# Editing a nanobody against a Lactococcus lactis XRE-family regulator

The target was a transcriptional regulator with an XRE-family HTH domain from Lactococcus lactis.

Target sequence: MSNDKFYYRLKMLCDNAGKSINEVEKELNYPRNALHNYKEGRTPSGLRLVELSEFFSVSPEYLLGLTDTKIKVKSNNSTELQRIINRIRIDVRELEKYLK

Starting nanobody, numbered sequentially along the chain: QVQLVESGGGLVQAGGSLRLSCAASGIIDDIMKMGWYRQAPGKERELVAGIGLRFGTTYYADSVKGRFTISRDNAKNTVYLQMNSLKPEDTAVYYCAAYDYGSNIPGYWGQGTQVTVSS

Computed backbone of the complex, before any changes:
Amino acid sequence: MSNDKFYYRLKMLCDNAGKSINEVEKELNYPRNALHNYKEGRTPSGLRLVELSEFFSVSPEYLLGLTDTKIKVKSNNSTELQRIINRIRIDVRELEKYLK
Amino acid sequence: QVQLVESGGGLVQAGGSLRLSCAASGIIDDIMKMGWYRQAPGKERELVAGIGLRFGTTYYADSVKGRFTISRDNAKNTVYLQMNSLKPEDTAVYYCAAYDYGSNIPGYWGQGTQVTVSS
Repeated sequence: MSNDKFYYRLKMLCDNAGKSINEVEKELNYPRNALHNYKEGRTPSGLRLVELSEFFSVSPEYLLGLTDTKIKVKSNNSTELQRIINRIRIDVRELEKYLK
Repeated sequence: QVQLVESGGGLVQAGGSLRLSCAASGIIDDIMKMGWYRQAPGKERELVAGIGLRFGTTYYADSVKGRFTISRDNAKNTVYLQMNSLKPEDTAVYYCAAYDYGSNIPGYWGQGTQVTVSS
């Protein structure tokens, strides 16, 4: 599935951080244009998604455009936040097999 | 509330190495990543390196790539910055920083530790 929201959200996060796409690529040690090429609507790999999630301190769901709200993970979060956390935990647990 | 305590700064000759540590305590469950910033006299505070606490994603300023390595020990809630091949240009106060989930700026800072690299 093409995810046009992913690139838009990525670009917005870069702008809010005061960084160009190229600067983020360099900081993460990504190949040149690795992030820029998502403007074509491609979906990021799971590994890329978790790396960007950590870099920008946002949920993978926010990056994918599945929510408009940045989600803080707190011990006393609402039921909605808990549902989102649980779904993300399942996906992340599967992706952790590929992280070093 | 999160407290960050740095250690390991000091004076070292050019070409030498130092290892900085930053221990986090308090309500740390919401901290997604930690990192190091530095500020030299007359300059703005700049990113040095950062690391995600769940997945270990690392990122570095271009000026330190290949010389500095950030790492973590989640059991001790501590991040480390191994600084090798130090140059006089690395002289600065180094600050540990932590990010709350959902924030694009650090929410917590340590007091800083001085690193001085002599020629």

All structures and effects on binding were computational predictions, not measurements.

## Mutant 1: Thr57→Asp

Binder Thr57, in CDR2, packed against target Glu51 and Glu54 and hydrogen-bonded to Glu54. The Thr57→Asp mutant showed much poorer predicted binding than the starting template. It could not be docked reliably, probably because a carboxylate would be repelled by the glutamates and could not replace the hydroxyl as a donor.

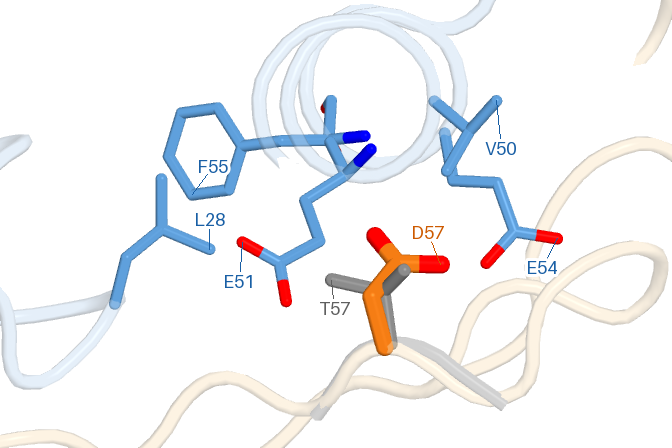
Thr57→Asp overlaid on the template pose near target Glu51 and Glu54, with the old side chain gray, the new one orange and target residues blue. These views use one predicted model apiece and draw its polar contacts as dashes; the discussion ignores those that don't recur across predictions.

## Mutant 2: Tyr101→Asn

Binder Tyr101, in CDR3, lay against target Val58, Ser59, Ile71 and Lys72 and hydrogen-bonded to the Ser59 backbone. Tyr101→Asn was expected to leave binding about as it was, and the template stayed. The asparagine only grazed target Ser57, Ile71 and Lys72. New contacts from binder Ser103 to target Ser57 and binder Asn104 to target Phe56 may have offset the missing ring.

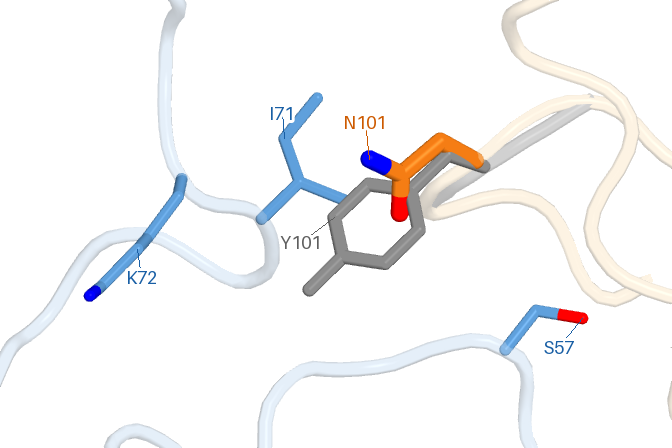
Tyr101→Asn near target Ser57, Ile71 and Lys72, with the old binder overlaid on the new pose.

## Mutant 3: Arg54→Tyr, Gly102→Tyr

Binder Arg54 (CDR2) and Gly102 (CDR3) made main-chain hydrogen bonds to target Glu54 and Ser57, respectively. The predicted consequence of the two tyrosines was weakened binding, and both were dropped. No dependable pose emerged. Either ring might have disturbed its loop's backbone bonding.

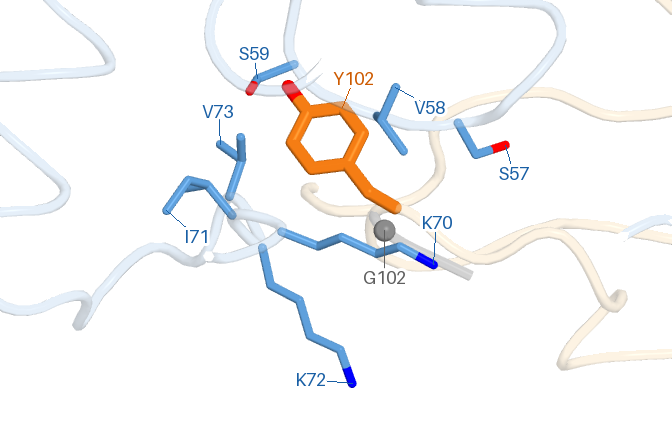
Gly102→Tyr overlaid on the template pose near target Ser57, Val58 and Lys70.

## Mutant 4: Gly52→Glu, Tyr99→Thr

Binder Gly52 (CDR2) just brushed target Glu54, and binder Tyr99 (CDR3) just brushed target Ser57. The mutant showed far poorer predicted binding and was discarded. Its placement was uncertain. Crowding and repulsion beside target Glu54 were plausible causes, though the threonine may have contributed.

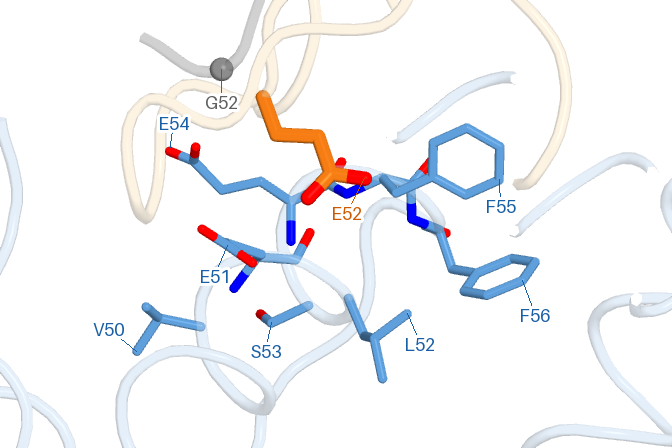
Gly52→Glu overlaid on the template pose near target Glu51, Glu54 and Phe55.

## Mutant 5: Lys33→Thr, Arg54→Leu

Binder Lys33, in CDR1, packed on target Phe55 and hydrogen-bonded to its backbone, while binder Arg54 bonded to target Glu54 through the main chain. These edits were expected to weaken binding greatly and were not kept. No clear binding mode remained. Threonine may have been too short to reach the backbone at this helix end, but its effect could not be separated from the leucine's.

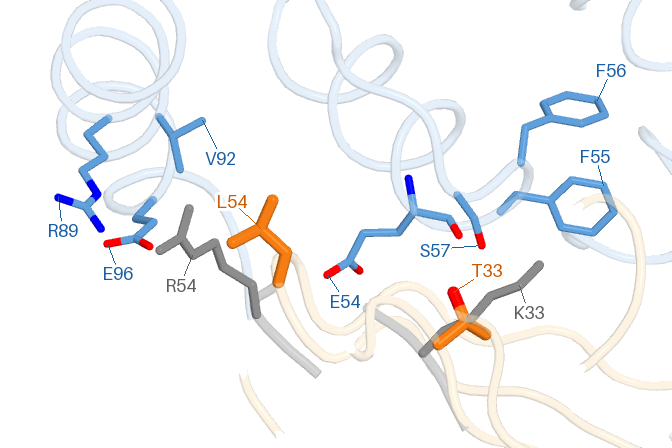
Lys33→Thr and Arg54→Leu overlaid on the template pose near target Glu54, Phe55 and Ser57.

## Mutant 6: Thr57→Arg, Gly102→Tyr

Binder Thr57 sat against target Glu51 and Glu54, and binder Gly102 paired with the target Ser57 backbone. The computed consequence was greatly weakened binding, so the template stood. The complex was not reliably modelled. Arginine complemented the glutamates in charge, but its bulk, or the tyrosine's, may not have fitted.

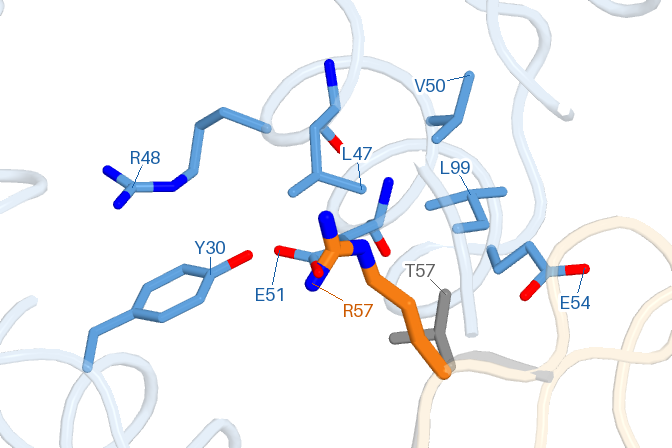
Thr57→Arg overlaid on the template pose near target Val50, Glu51 and Glu54.

## Mutant 7: Thr57→Ala, Gly102→Pro

These edits replaced the same binder residues, hydrogen-bonded to target Glu54 and Ser57, respectively. The mutant showed much poorer predicted binding and was set aside. Again no trustworthy pose was found. Alanine lacks the hydroxyl and proline lacks a backbone NH, so either could have cost a hydrogen bond.

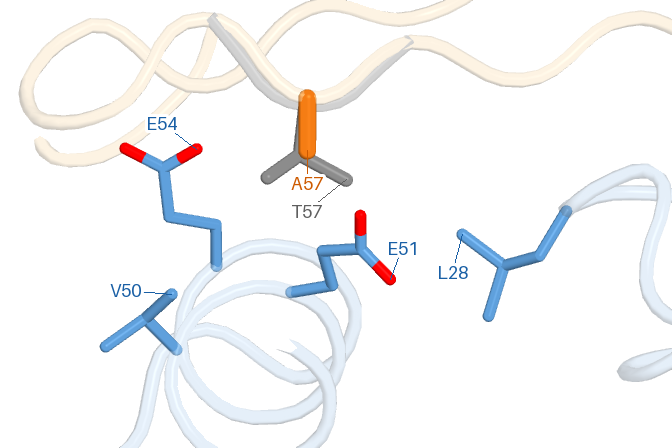
Thr57→Ala overlaid on the template pose near target Glu51 and Glu54.

## Mutant 8: Arg54→Asp, Tyr59→Trp

Binder Arg54 made its main-chain bond to target Glu54, and binder Tyr59, also in CDR2, rested on target Glu27, Leu28 and Phe55. The pair was expected to improve binding greatly, and this mutant became the template.

The pose shifted. Binder Asp54 kept the backbone bond and formed a salt bridge with target Lys72, despite lying near the like-charged Glu54. Binder Trp59 covered the same residues as the tyrosine, and binder Asp29 gained a backbone bond to target Lys74. The salt bridge and the broader ring could both have helped.

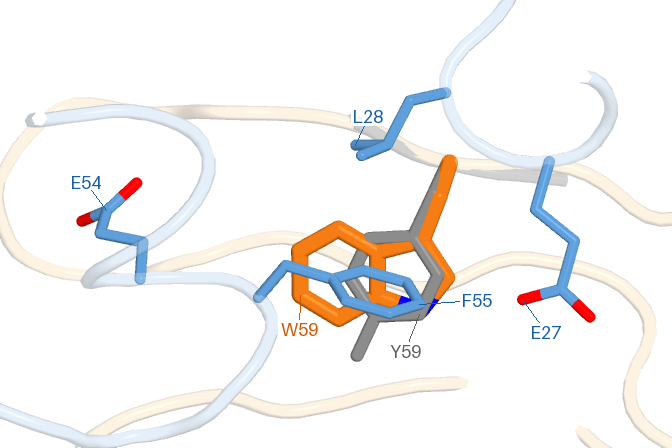
Tyr59→Trp against target Glu27, Leu28, Glu54 and Phe55.

## Mutant 9: Asp100→Lys, Tyr101→Asn

Binder Asp100, in CDR3, had no stable target contact. Binder Tyr101 now packed on target Ile71 and Lys72 and bonded to the backbone of Lys72 and Val73. The predicted consequence of these edits was strengthened binding, and both entered the template.

Binder Lys100 made a main-chain bond to target Ser57, while Asn101 kept the tyrosine's contacts except that with target Val73. Binder Met32 and Lys33 also packed on target Ser57, suggesting closer seating on that loop. Tyr101→Asn alone had been neutral, but in a different template, so the lysine could not take sole credit.

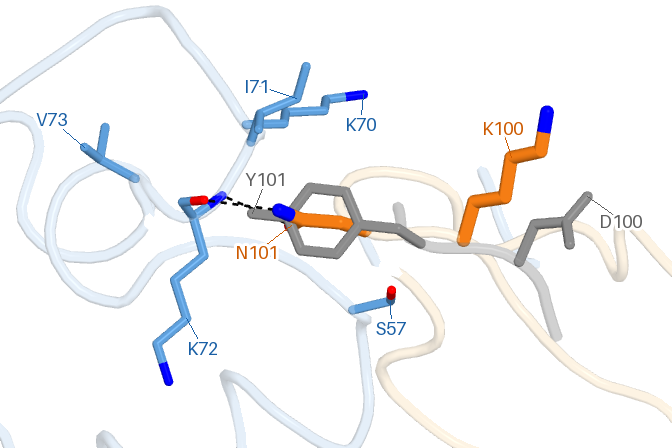
Asp100→Lys and Tyr101→Asn near target Ser57, Ile71 and Lys72.

## Mutant 10: Trp59→Tyr, Asn101→Tyr

Binder Trp59 packed on target Glu27, Leu28, Glu54 and Phe55, and binder Asn101 lay against target Ile71 and Lys72, bonding to the latter's backbone. The doubly reverted mutant showed far poorer predicted binding and was not retained. Binder Tyr59 missed target Glu54, Tyr101 lost the bond to target Lys72, and Lys100 lost its bond to target Ser57. Looser contact at both sites probably explained the drop.

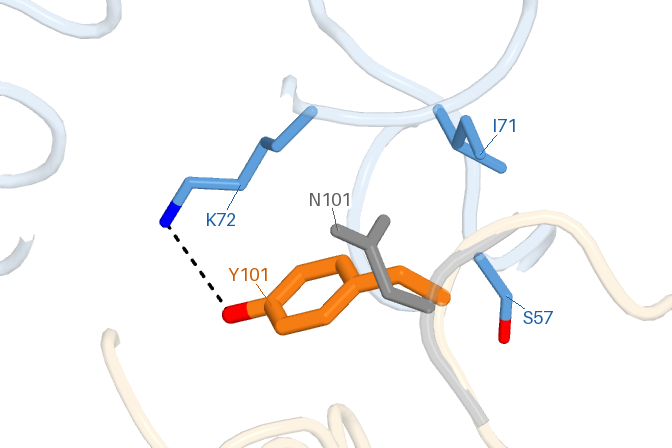
Asn101→Tyr near target Ser57, Ile71 and Lys72, with the old binder overlaid on the new pose.

## Mutant 11: Gly102→Tyr, Ser103→Thr

Binder Gly102 and Ser103 both made main-chain bonds to target Ser57. These CDR3 edits were expected to weaken binding, leaving the template in place. The new tyrosine packed on target Ser57, Val58 and Lys70, but binder positions 100, 102 and 103 all lost their bonds to Ser57. The added packing apparently could not replace them.

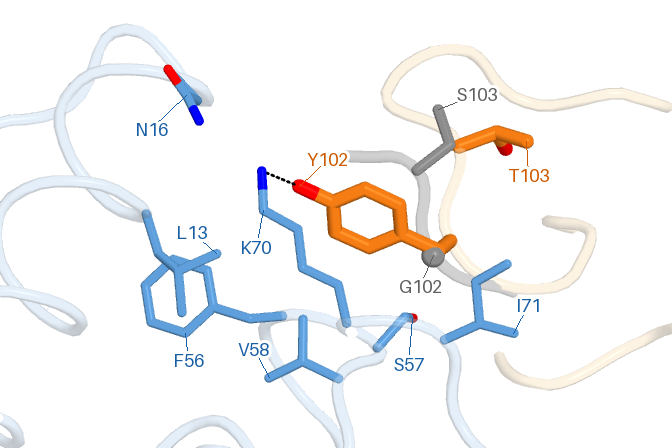
Gly102→Tyr and Ser103→Thr near target Phe56, Ser57, Val58 and Lys70.

## Mutant 12: Trp59→Tyr, Asn104→Gly

Binder Trp59 spanned target Glu27, Leu28, Glu54 and Phe55, while binder Asn104, in CDR3, packed on target Phe56. The modelled consequence was weakened binding, and neither edit was kept. The tyrosine again missed target Glu54, and the glycine hardly reached Phe56. Binder Lys100 and Ser103 lost their bonds to target Ser57, perhaps because glycine loosened the loop.

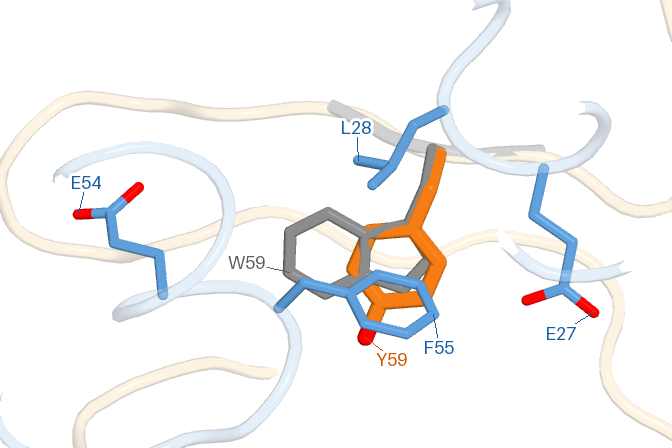
Trp59→Tyr against target Glu27, Leu28, Glu54 and Phe55.

## Mutant 13: Gly52→Tyr

Binder Gly52 made only glancing contact with target Glu54. The Gly52→Tyr mutant showed much poorer predicted binding and was dropped. It had no credible pose. Together with the glutamate tried earlier, this suggested little room for a large side chain between CDR2 and the target helix.

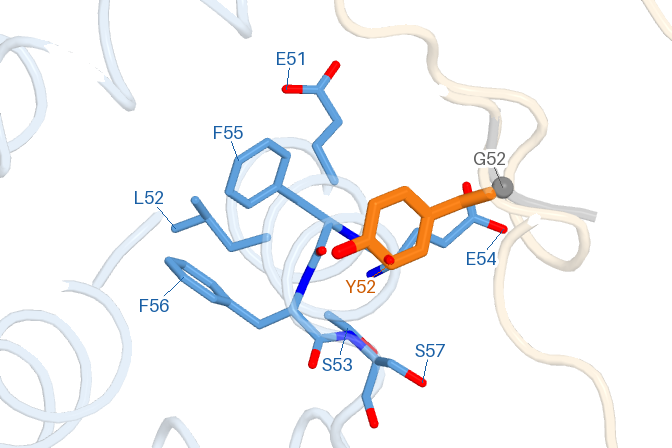
Gly52→Tyr overlaid on the template pose near target Ser53, Glu54 and Phe55.

## Mutant 14: Tyr99→Asn

Binder Tyr99 only skimmed target Ser57. Tyr99→Asn was expected to improve binding and was adopted into the template. The asparagine packed on target Ser57, binder Asn104 gained a bond to the target Leu13 backbone, and framework Leu47 of the binder met target Glu27, although binder Ser103 lost a bond to Ser57. The smaller polar residue may have let CDR3 settle closer.

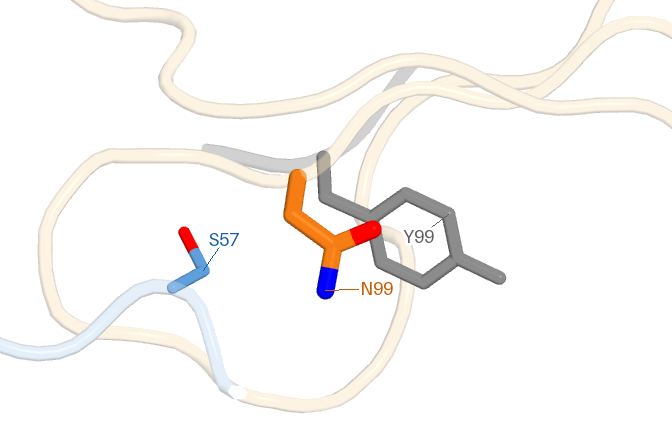
Tyr99→Asn beside target Ser57.

## Mutant 15: Phe55→Ala

Binder Phe55, in CDR2, packed on target Leu47 and Val50 and made a main-chain bond to target Glu54. The predicted consequence of Phe55→Ala was greatly weakened binding, so phenylalanine stayed. The mutant could not be placed with confidence. Alanine could in principle keep the backbone bond, so lost hydrophobic packing was the likelier cause.

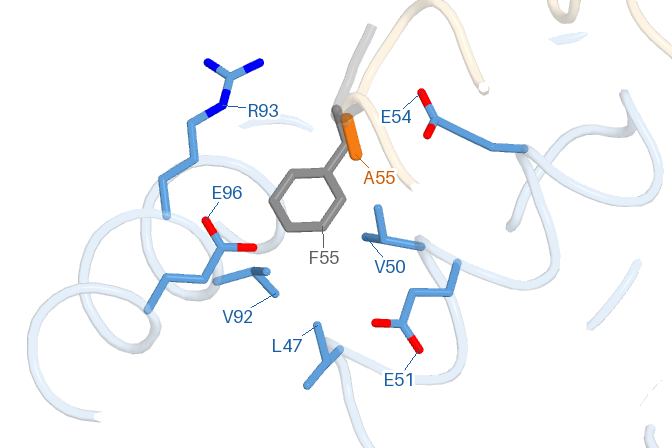
Phe55→Ala overlaid on the template pose near target Leu47, Val50 and Glu54.

## Mutant 16: Gly102→Tyr, Asn104→Thr

Binder Gly102 paired with the target Ser57 backbone, while binder Asn104 packed on target Leu13 and Phe56 and bonded to the Leu13 backbone. The mutant showed far poorer predicted binding and was not carried forward. The tyrosine again traded the backbone bond for packing on target Ser57, Val58 and Lys70, and the threonine made no lasting contact. Losing both CDR3 attachments probably outweighed the new packing.

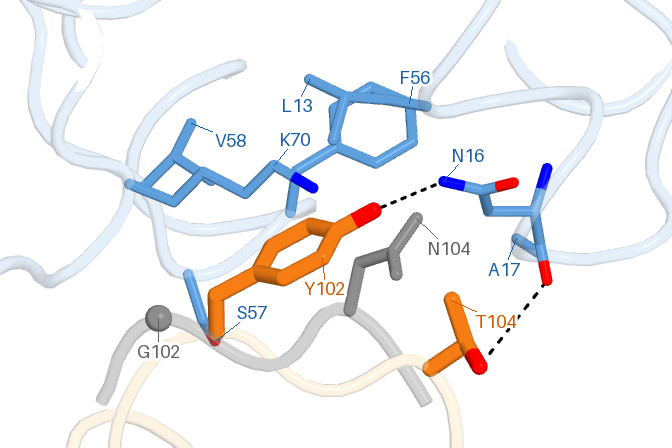
Gly102→Tyr and Asn104→Thr near target Leu13, Phe56, Ser57 and Lys70.

## The final design and what the predictions favored

Mutant 14 was the best overall, carrying Arg54→Asp, Tyr59→Trp, Tyr99→Asn, Asp100→Lys and Tyr101→Asn. Its interface was confidently modelled, and its predicted binding was far better than the start's.

Final sequence: QVQLVESGGGLVQAGGSLRLSCAASGIIDDIMKMGWYRQAPGKERELVAGIGLDFGTTWYADSVKGRFTISRDNAKNTVYLQMNSLKPEDTAVYYCAANKNGSNIPGYWGQGTQVTVSS

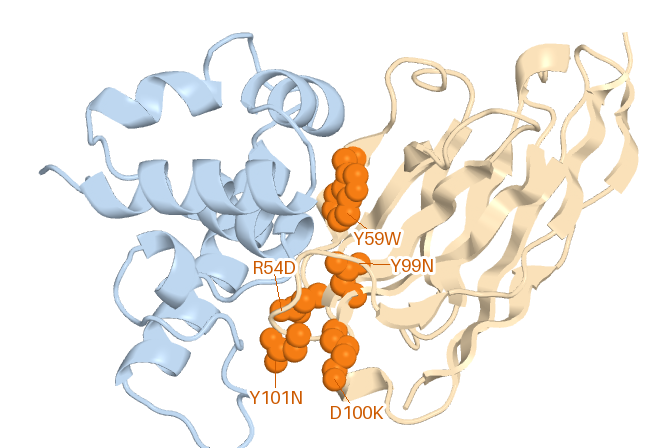
The whole final complex, with the target pale blue, the binder pale orange and side chains that differ from the start as orange spheres.

The predictions favored a CDR2 fitted closely around target Glu54. Binder position 52 suited glycine, 55 a hydrophobic ring on target Leu47 and Val50, and 57 a small hydroxyl-bearing residue. Binder Asp54, bridging to target Lys72, and Trp59, covering target Leu28 and Phe55, were favored as a pair. Binder Lys33 supplied a long donor to the target Phe55 backbone.

In CDR3, the predictions favored main-chain bonding to target Ser57 through binder Lys100, Gly102 and Ser103. Compact asparagines suited binder positions 99, 101 and 104, meeting target Ser57, Lys72 and Leu13, respectively.

The clearest things to avoid were bulk at binder position 52, loss of the ring at 55 and negative charge at 57. Replacing binder Gly102 or Asn104, or returning Trp59 to tyrosine, also accompanied weaker predicted binding every time, though none of these edits was tested alone.